# Nanobody design against a Devosia response regulator

The target is a response regulator from an unclassified Devosia, possibly a single domain of it: MMIPENCGVLVVEDEPLVALMIEDMLRDMGGAQIHVAHDQDSARASLEQHAPRLAVMDFNLGQNDSMSLVDACRGRGIAVIIASGYSADDLPLEVRTLPLLPKPFSFEQMSDAIAAALFGSGSA

The starting nanobody (VHH), numbered sequentially along its chain, is: QVQLQESGGGLVQPGGSLRLSCIASGRISSIFLMGWFRQVPGKERTFVSGINVDSGYAYYVNSVKGRFTISRDRAKNTVYLQMNSLKPEDTAVYYCAARDEDTWRKYWGQGTQVTVSS

Computed backbone of the complex, before any changes:
Amino acid sequence: MMIPENCGVLVVEDEPLVALMIEDMLRDMGGAQIHVAHDQDSARASLEQHAPRLAVMDFNLGQNDSMSLVDACRGRGIAVIIASGYSADDLPLEVRTLPLLPKPFSFEQMSDAIAAALFGSGSA
Amino acid sequence: QVQLQESGGGLVQPGGSLRLSCIASGRISSIFLMGWFRQVPGKERTFVSGINVDSGYAYYVNSVKGRFTISRDRAKNTVYLQMNSLKPEDTAVYYCAARDEDTWRKYWGQGTQVTVSS
């Protein structure tokens, strides 16, 4: 499977059914340690409690963007995939170096983003 | 369009059981994930359980694990929620929900009341 069994994954998504769809995709790719957070505060708590190796996050969580959460993940060495609505132009240039998933995205698009995000991680 | 219709709610004593049903109809070929949410008056709907209708893989929030079982009947386009060991805090309106896998459009049923009281 694409995701190693011991690779914790954090999903940050404020809409519960979208979060479940993402979790379902990750399980199909071998994700066994999946944690879901619906806001920035619970996402930060999950970073401390579970120490994930991969994060899939909606860049816009309500009124605020996720830039500080992205920075927190990168500072911990966590691979980050950015999920966004239809407009990539709404994203800061510094997050455009990360794997990006335009919503709605397919299983294949998620698989490609994970490979890009974990490049070398699963084989190390 | 997709229509979801719930049934099976009612009044039950603590420790009792109920079985909810949700029948999906319409353009359902892209509906692979269905689930149940519940809502207490004055609060937002919260996720309870979901199922991939193709694989049968089930998802639960911690507060219902071991007490609730979600299942499906593909021939009838129906998802069930078996609710055992019911507690007063399970009292809510239960909504069936689905998302289209291709468009991510969300569909809701009209809800069915579950009341757990002595």

All structures here are computed, and every binding effect is a prediction drawn from them rather than a measurement.

Variant 1. A98V and R99Y alter the binder's CDR3, where A98 grazes target L17, and R99 forms a salt bridge with target E15 while lying against L17, V18 and M21. The variant is predicted to bind worse, so the starting design remains the baseline. No reliable pose emerges. The added bulk may fit poorly, but neither replacement can be singled out.

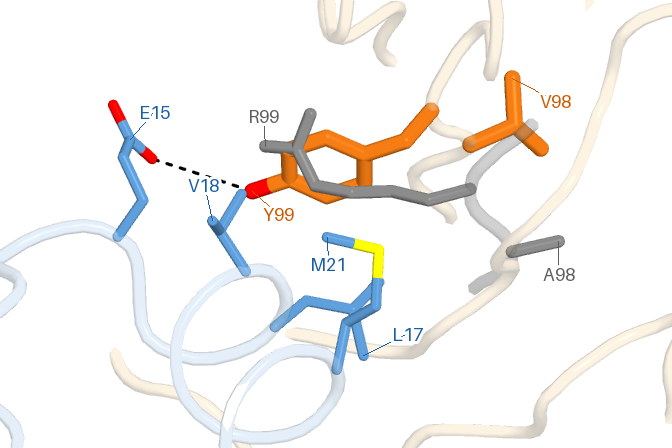
R99Y and A98V near target E15, L17, V18 and M21, with old side chains gray, new ones orange and target residues blue. These views use one predicted model apiece and draw its polar contacts as dashes; only those that persist from model to model count as bonds in the text.

Variant 2. F32Y changes a CDR1 residue with no steady target contact, and Y57R changes a CDR2 residue that hydrogen-bonds to and rests against target R27. Incorporating both greatly boosts predicted affinity, and they enter the baseline. Y32 still makes no lasting contact, while R57 stays against R27 and forms salt bridges with target D24 and D28. Charge pairing is the likelier explanation, though the replacements are not tested separately.

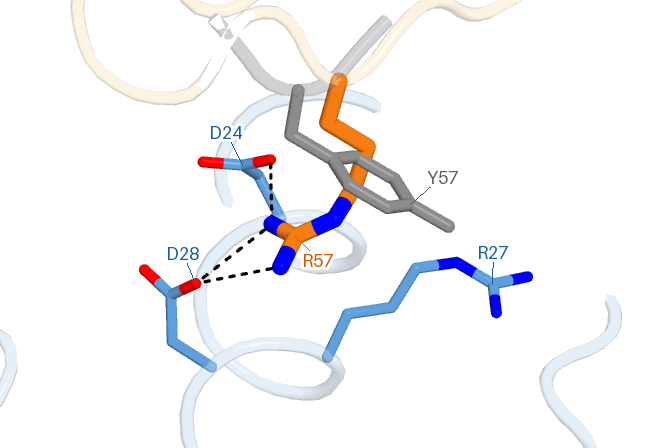
Y57R beside target D24, R27 and D28.

Variant 3. Y32W enlarges that noncontacting CDR1 residue, and K106N replaces a CDR3 lysine that only brushes target E15 in the current model. Against the baseline, predicted binding is about equivalent, and neither is kept. W32 finds no steady partner, N106 hydrogen-bonds to E15, and binder L33 loses contact with target D24. A neutral hydrogen bond may adequately replace a marginal charged contact.

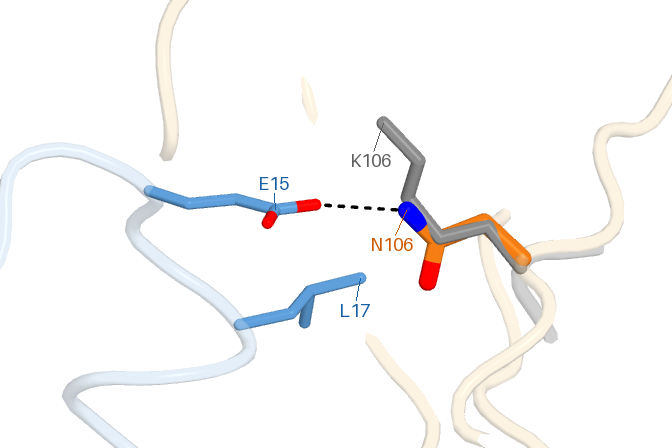
K106N beside target E15 and L17.

Variant 4. L33M replaces a CDR1 leucine lying against target L20, M21 and D24, and G50Y replaces a CDR2 glycine that barely reaches L20. This variant is predicted to bind far worse and is dropped. The binder adopts a different pose, with M33 against target F107 and E108, and Y50 touching F107 and hydrogen-bonding to D28. The original pose may lack room for a ring at position 50, although L33M could also contribute.

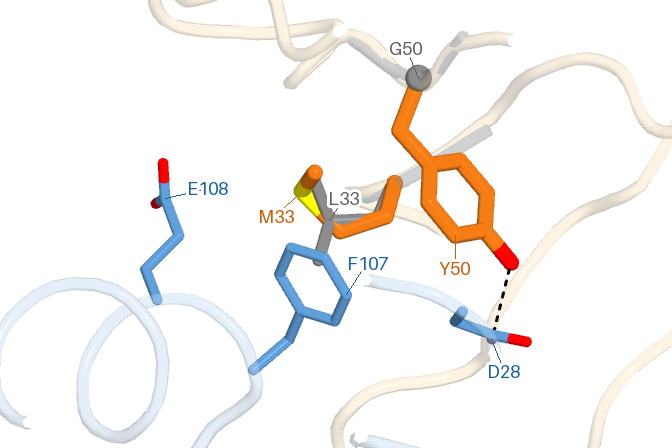
L33M and G50Y near target D28, F107 and E108, with the old binder laid onto the new pose.

Variant 5. W104Y changes the CDR3 tryptophan that covers target V18 and M21, in a helix, and K103, P104 and F105, in a loop. Incorporating it sharply reduces predicted affinity, so W104 stays. The model yields no trustworthy pose. Tyrosine's smaller, more polar side chain probably cannot span this largely nonpolar patch as the indole does.

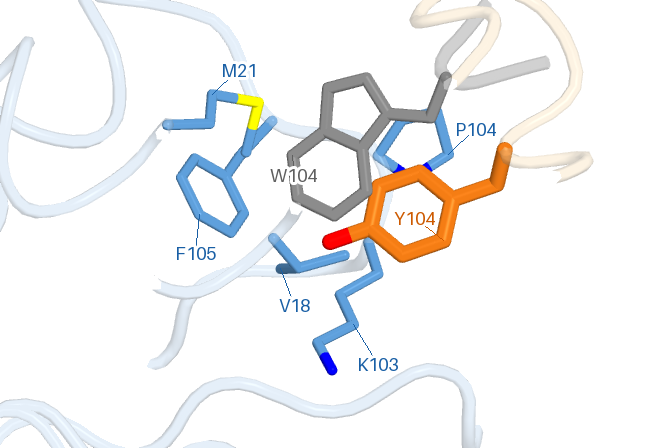
W104Y beside target V18, M21, K103, P104 and F105.

Variant 6. N52D changes a CDR2 asparagine that touches and hydrogen-bonds to target D24, and R99K changes the arginine bridging to target E15 across L17, V18 and M21. Compared with the baseline, modeled binding is far worse, and both are discarded. No dependable pose is found. Aspartate would plausibly repel D24, and lysine may fit its site less well, but their effects cannot be separated.

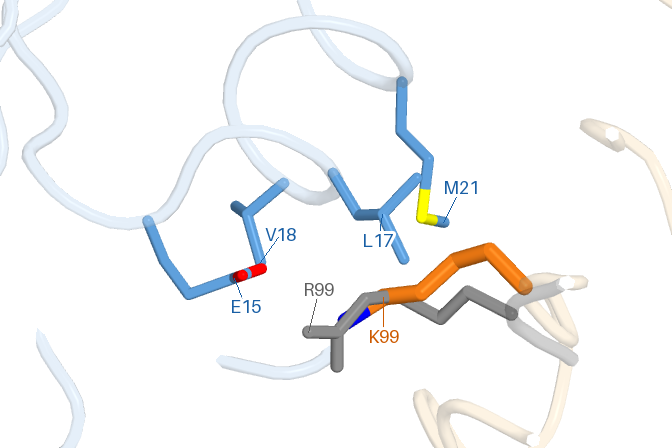
R99K near target E15, L17, V18 and M21, with the variant laid onto the earlier design's pose.

Variant 7. L33F puts a ring in place of the leucine contacting target L20, M21 and D24. The variant is expected to bind about the same, and the baseline stands. F33 rests on target L17 and L20 instead, apparently trading one set of mostly hydrophobic contacts for another.

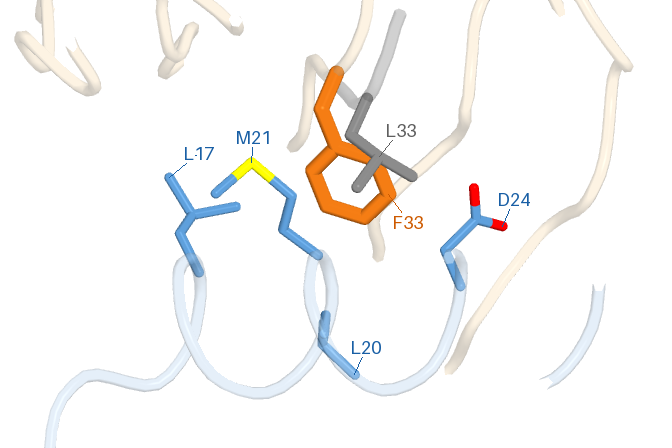
L33F beside target L17, L20, M21 and D24.

Variant 8. Y59L replaces a CDR2 tyrosine that lies along target L20, E23 and D24 and hydrogen-bonds to D24, while D102T replaces a CDR3 aspartate skimming target P104. Incorporating them leaves predicted affinity essentially unaltered, and neither is kept. L59 meets target P16, and T102 remains peripheral. Binder L33, F37 and F47 lose contacts, R99 adds packing against target E15, and R57 approaches the like charge of target R27. These shifts do not explain why the prediction holds steady.

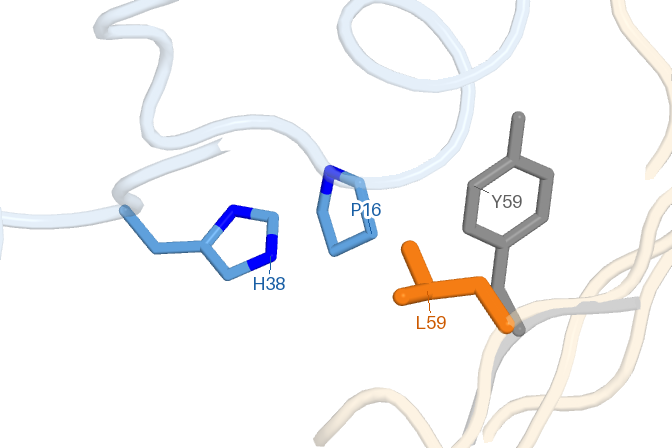
Y59L near target P16 and H38, with the old binder laid onto the new pose.

Variant 9. L33I reshapes the side chain against target L20, M21 and D24, and D102L removes the charge at the fringe of target P104. Against the baseline, predicted binding is better, and both are carried forward. I33 touches the same residues, and L102 still hardly reaches P104. The contacts do not account for the gain or show which replacement supplies it.

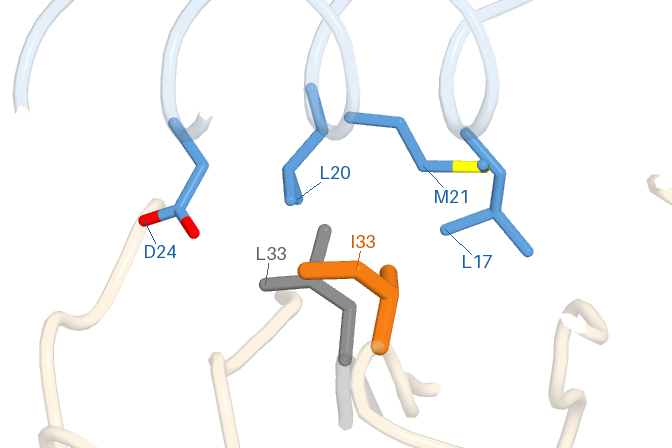
L33I beside target L17, L20, M21 and D24.

Variant 10. I33F changes the residue against target L20, M21 and D24, and R57H replaces the arginine that bridges to D24 and D28 and rests on R27. The variant is predicted to bind far worse and is set aside. F33 keeps the same partners, but H57 retains only R27. Binder F47 also leaves target L20, while R99 gains packing on target E15. Since phenylalanine was tolerated at position 33 earlier, the lost salt bridges are the likelier cause.

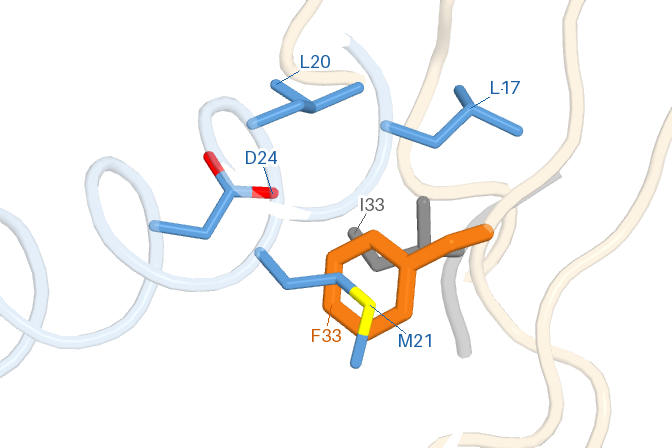
I33F beside target L17, L20, M21 and D24.

Variant 11. R99I replaces the arginine that pairs with target E15 and lies over L17, V18 and M21. Incorporating it boosts predicted affinity, making this the new baseline. I99 gives up the salt bridge but keeps the hydrophobic partners, while binder Y59 gains target R27 and F47 loses target P16. This nonpolar patch seems to favor a compact hydrocarbon side chain, so the earlier losses with tyrosine and lysine need not reflect a requirement for the salt bridge.

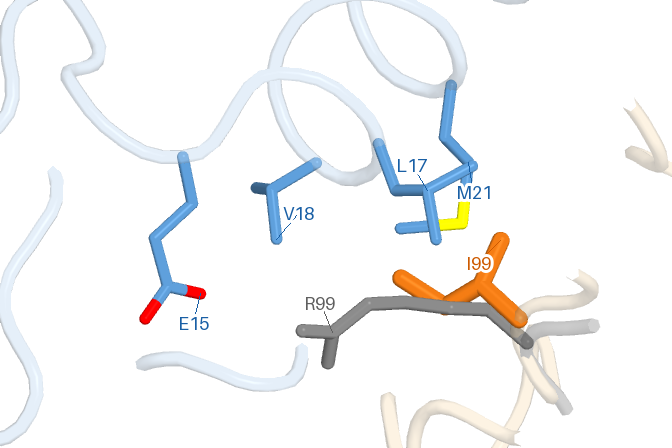
R99I beside target E15, L17, V18 and M21.

Variant 12. R57E reverses the charge of the residue that bridges to target D24 and D28, hydrogen-bonds to the D24 backbone and leans on R27. Relative to the baseline, computed binding is far worse, so R57 stays. E57 scarcely touches D24 and R27, and binder N52 loses its packing on D24. Glutamate forfeits the salt bridges and is probably repelled by the aspartates.

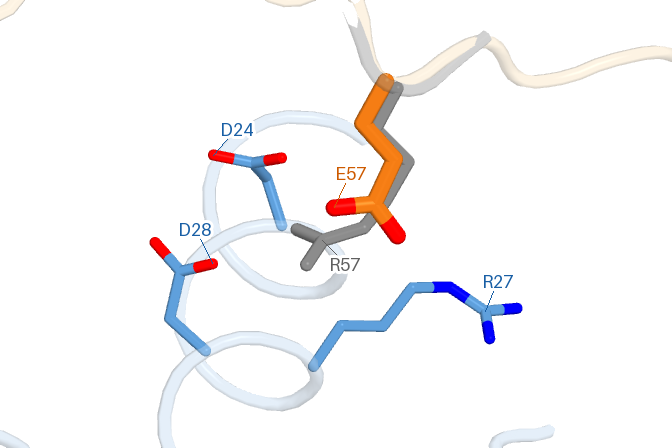
R57E beside target D24, R27 and D28.

Variant 13. Y59M replaces the tyrosine that spans target L20, E23, D24 and R27 and hydrogen-bonds to D24. The variant is predicted to bind worse and is not kept. M59 holds only L20, the contacts of binder I33, F37 and F47 shift, and R57 nears the positive charge of target R27. The ring may help seat the binder, though the even result with Y59L and D102T suggests it is not indispensable.

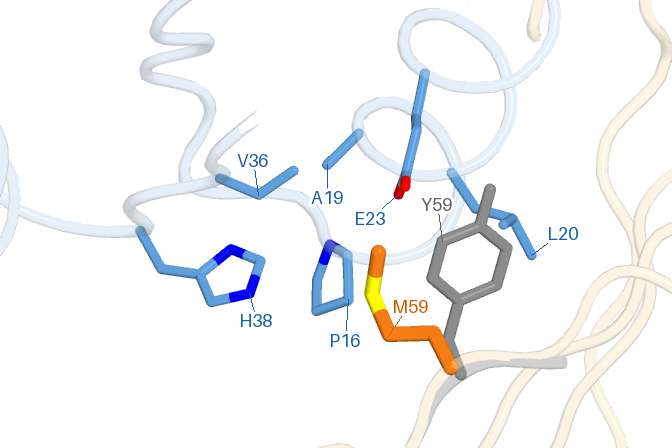
Y59M near target P16, L20 and E23, with the old binder laid onto the new pose.

Variant 14. N52R adds a positive charge where asparagine touches and hydrogen-bonds to target D24. Incorporating it leaves predicted affinity about level, and N52 stays. R52 forms salt bridges with target D24 and D28. Binder Y32 now touches target M21 and hydrogen-bonds to D24, while I33 loses D24. R57 already pairs with both aspartates, so another cation may add little.

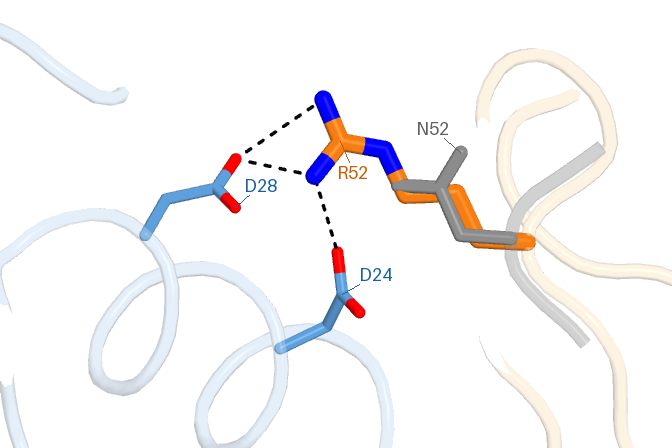
N52R beside target D24 and D28.

Variant 15. N52K changes the same partner of target D24, and K106Y replaces a lysine that now bridges to target E15 and touches L17. Beside the baseline, modeled binding is far worse, and both are dropped. K52 bridges to D24 and D28, while Y106 rests on L17 and hydrogen-bonds to its backbone. Binder F47 gains target P16 and L17, but I33 loses D24 and Y59 loses R27. As arginine at 52 and asparagine at 106 were tolerated, a bulky ring displacing the E15 interaction is a plausible but unproven cause.

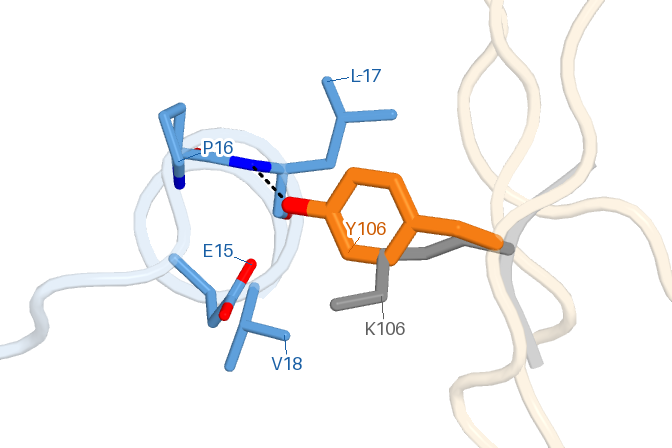
K106Y beside target E15, P16, L17 and V18.

Variant 16. L102I changes the branching of a CDR3 residue at the very edge of target P104. The variant is expected to bind about the same, so L102 remains. I102 is equally peripheral, which probably leaves its shape with little influence.

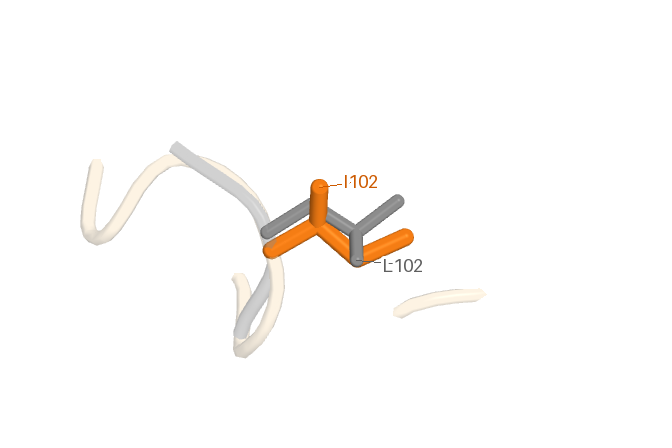
L102I, with no target residue close enough to be drawn.

Variant 17. G50R replaces the glycine just reaching target L20, and R57L replaces the arginine engaging target D24, R27 and D28. Incorporating them greatly reduces predicted affinity, and neither is kept. R50 lies against L20, but L57 has no steady contact. Binder N52 loses packing on D24, and Y59 loses L20 and E23. The missing salt bridges fit the other losses at position 57, though crowding at 50 may contribute.

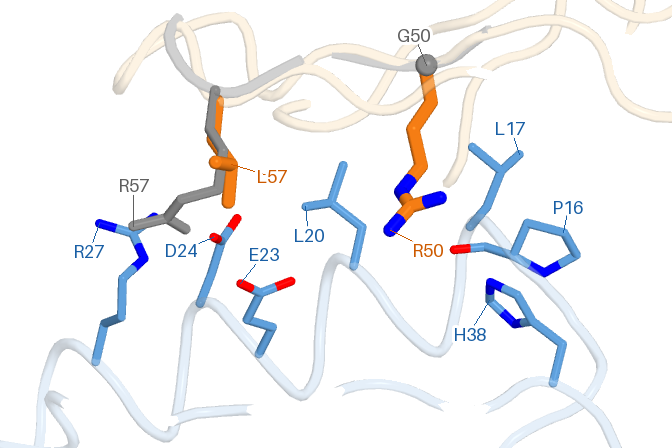
G50R and R57L near target L20, E23, D24 and R27, with the old binder laid onto the new pose.

Variant 18. I33L restores leucine against target L20, M21 and D24, and K106R replaces the lysine engaging target E15 and L17. Against the baseline, predicted binding is roughly equivalent, and neither is adopted. L33 loses D24, while binder Y32 picks up D24 and M21. R106 keeps the salt bridge and L17 and adds target V18. Both replacements preserve their side chain's chemistry, which probably explains the even result.

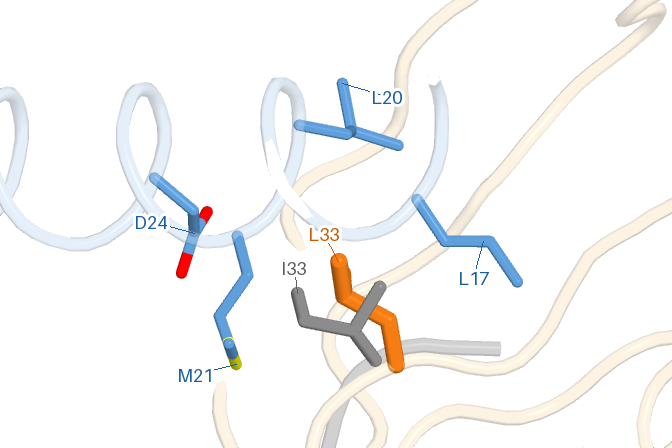
I33L beside target L17, L20, M21 and D24.

The best design overall is variant 11, which carries F32Y, L33I, Y57R, R99I and D102L. It has a confidently modeled interface and is predicted to bind far better than the start: QVQLQESGGGLVQPGGSLRLSCIASGRISSIYIMGWFRQVPGKERTFVSGINVDSGRAYYVNSVKGRFTISRDRAKNTVYLQMNSLKPEDTAVYYCAAIDELTWRKYWGQGTQVTVSS

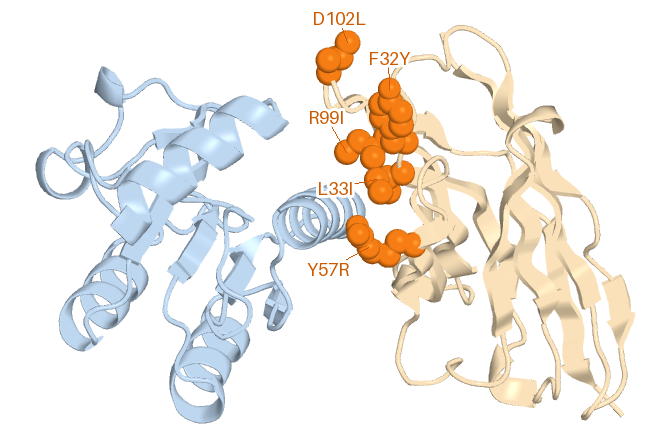
The final complex, with the target pale blue, the binder pale orange and side chains that differ from the start as orange spheres.

The predictions favor a binder that covers the target's hydrophobic helical surface at P16, L17, V18, L20 and M21. That job falls to isoleucine at 99, a hydrophobic residue at 33, framework F37 and F47, and A97. Tryptophan is preferred at 104, where it extends the cover to target K103, P104 and F105.

At the acidic end of that surface, the predictions favor arginine at 57, pairing with target D24 and D28, supported by N52 and Y59. Lysine or arginine at 106 suits target E15, though asparagine was tolerated in an earlier baseline. Binder positions 32 and 102 make little contact in the final model.

The clearest things to avoid are glutamate at 57, tyrosine at 104 and, less severely, methionine at 59. Paired replacements also caution against neutral residues at 57, large ones at 50, aspartate at 52, tyrosine or lysine at 99 and tyrosine at 106. An extra salt bridge is not automatically favored: a second arginine at the target's aspartates brings no clear predicted gain, whereas giving up a bridge for isoleucine at 99 does.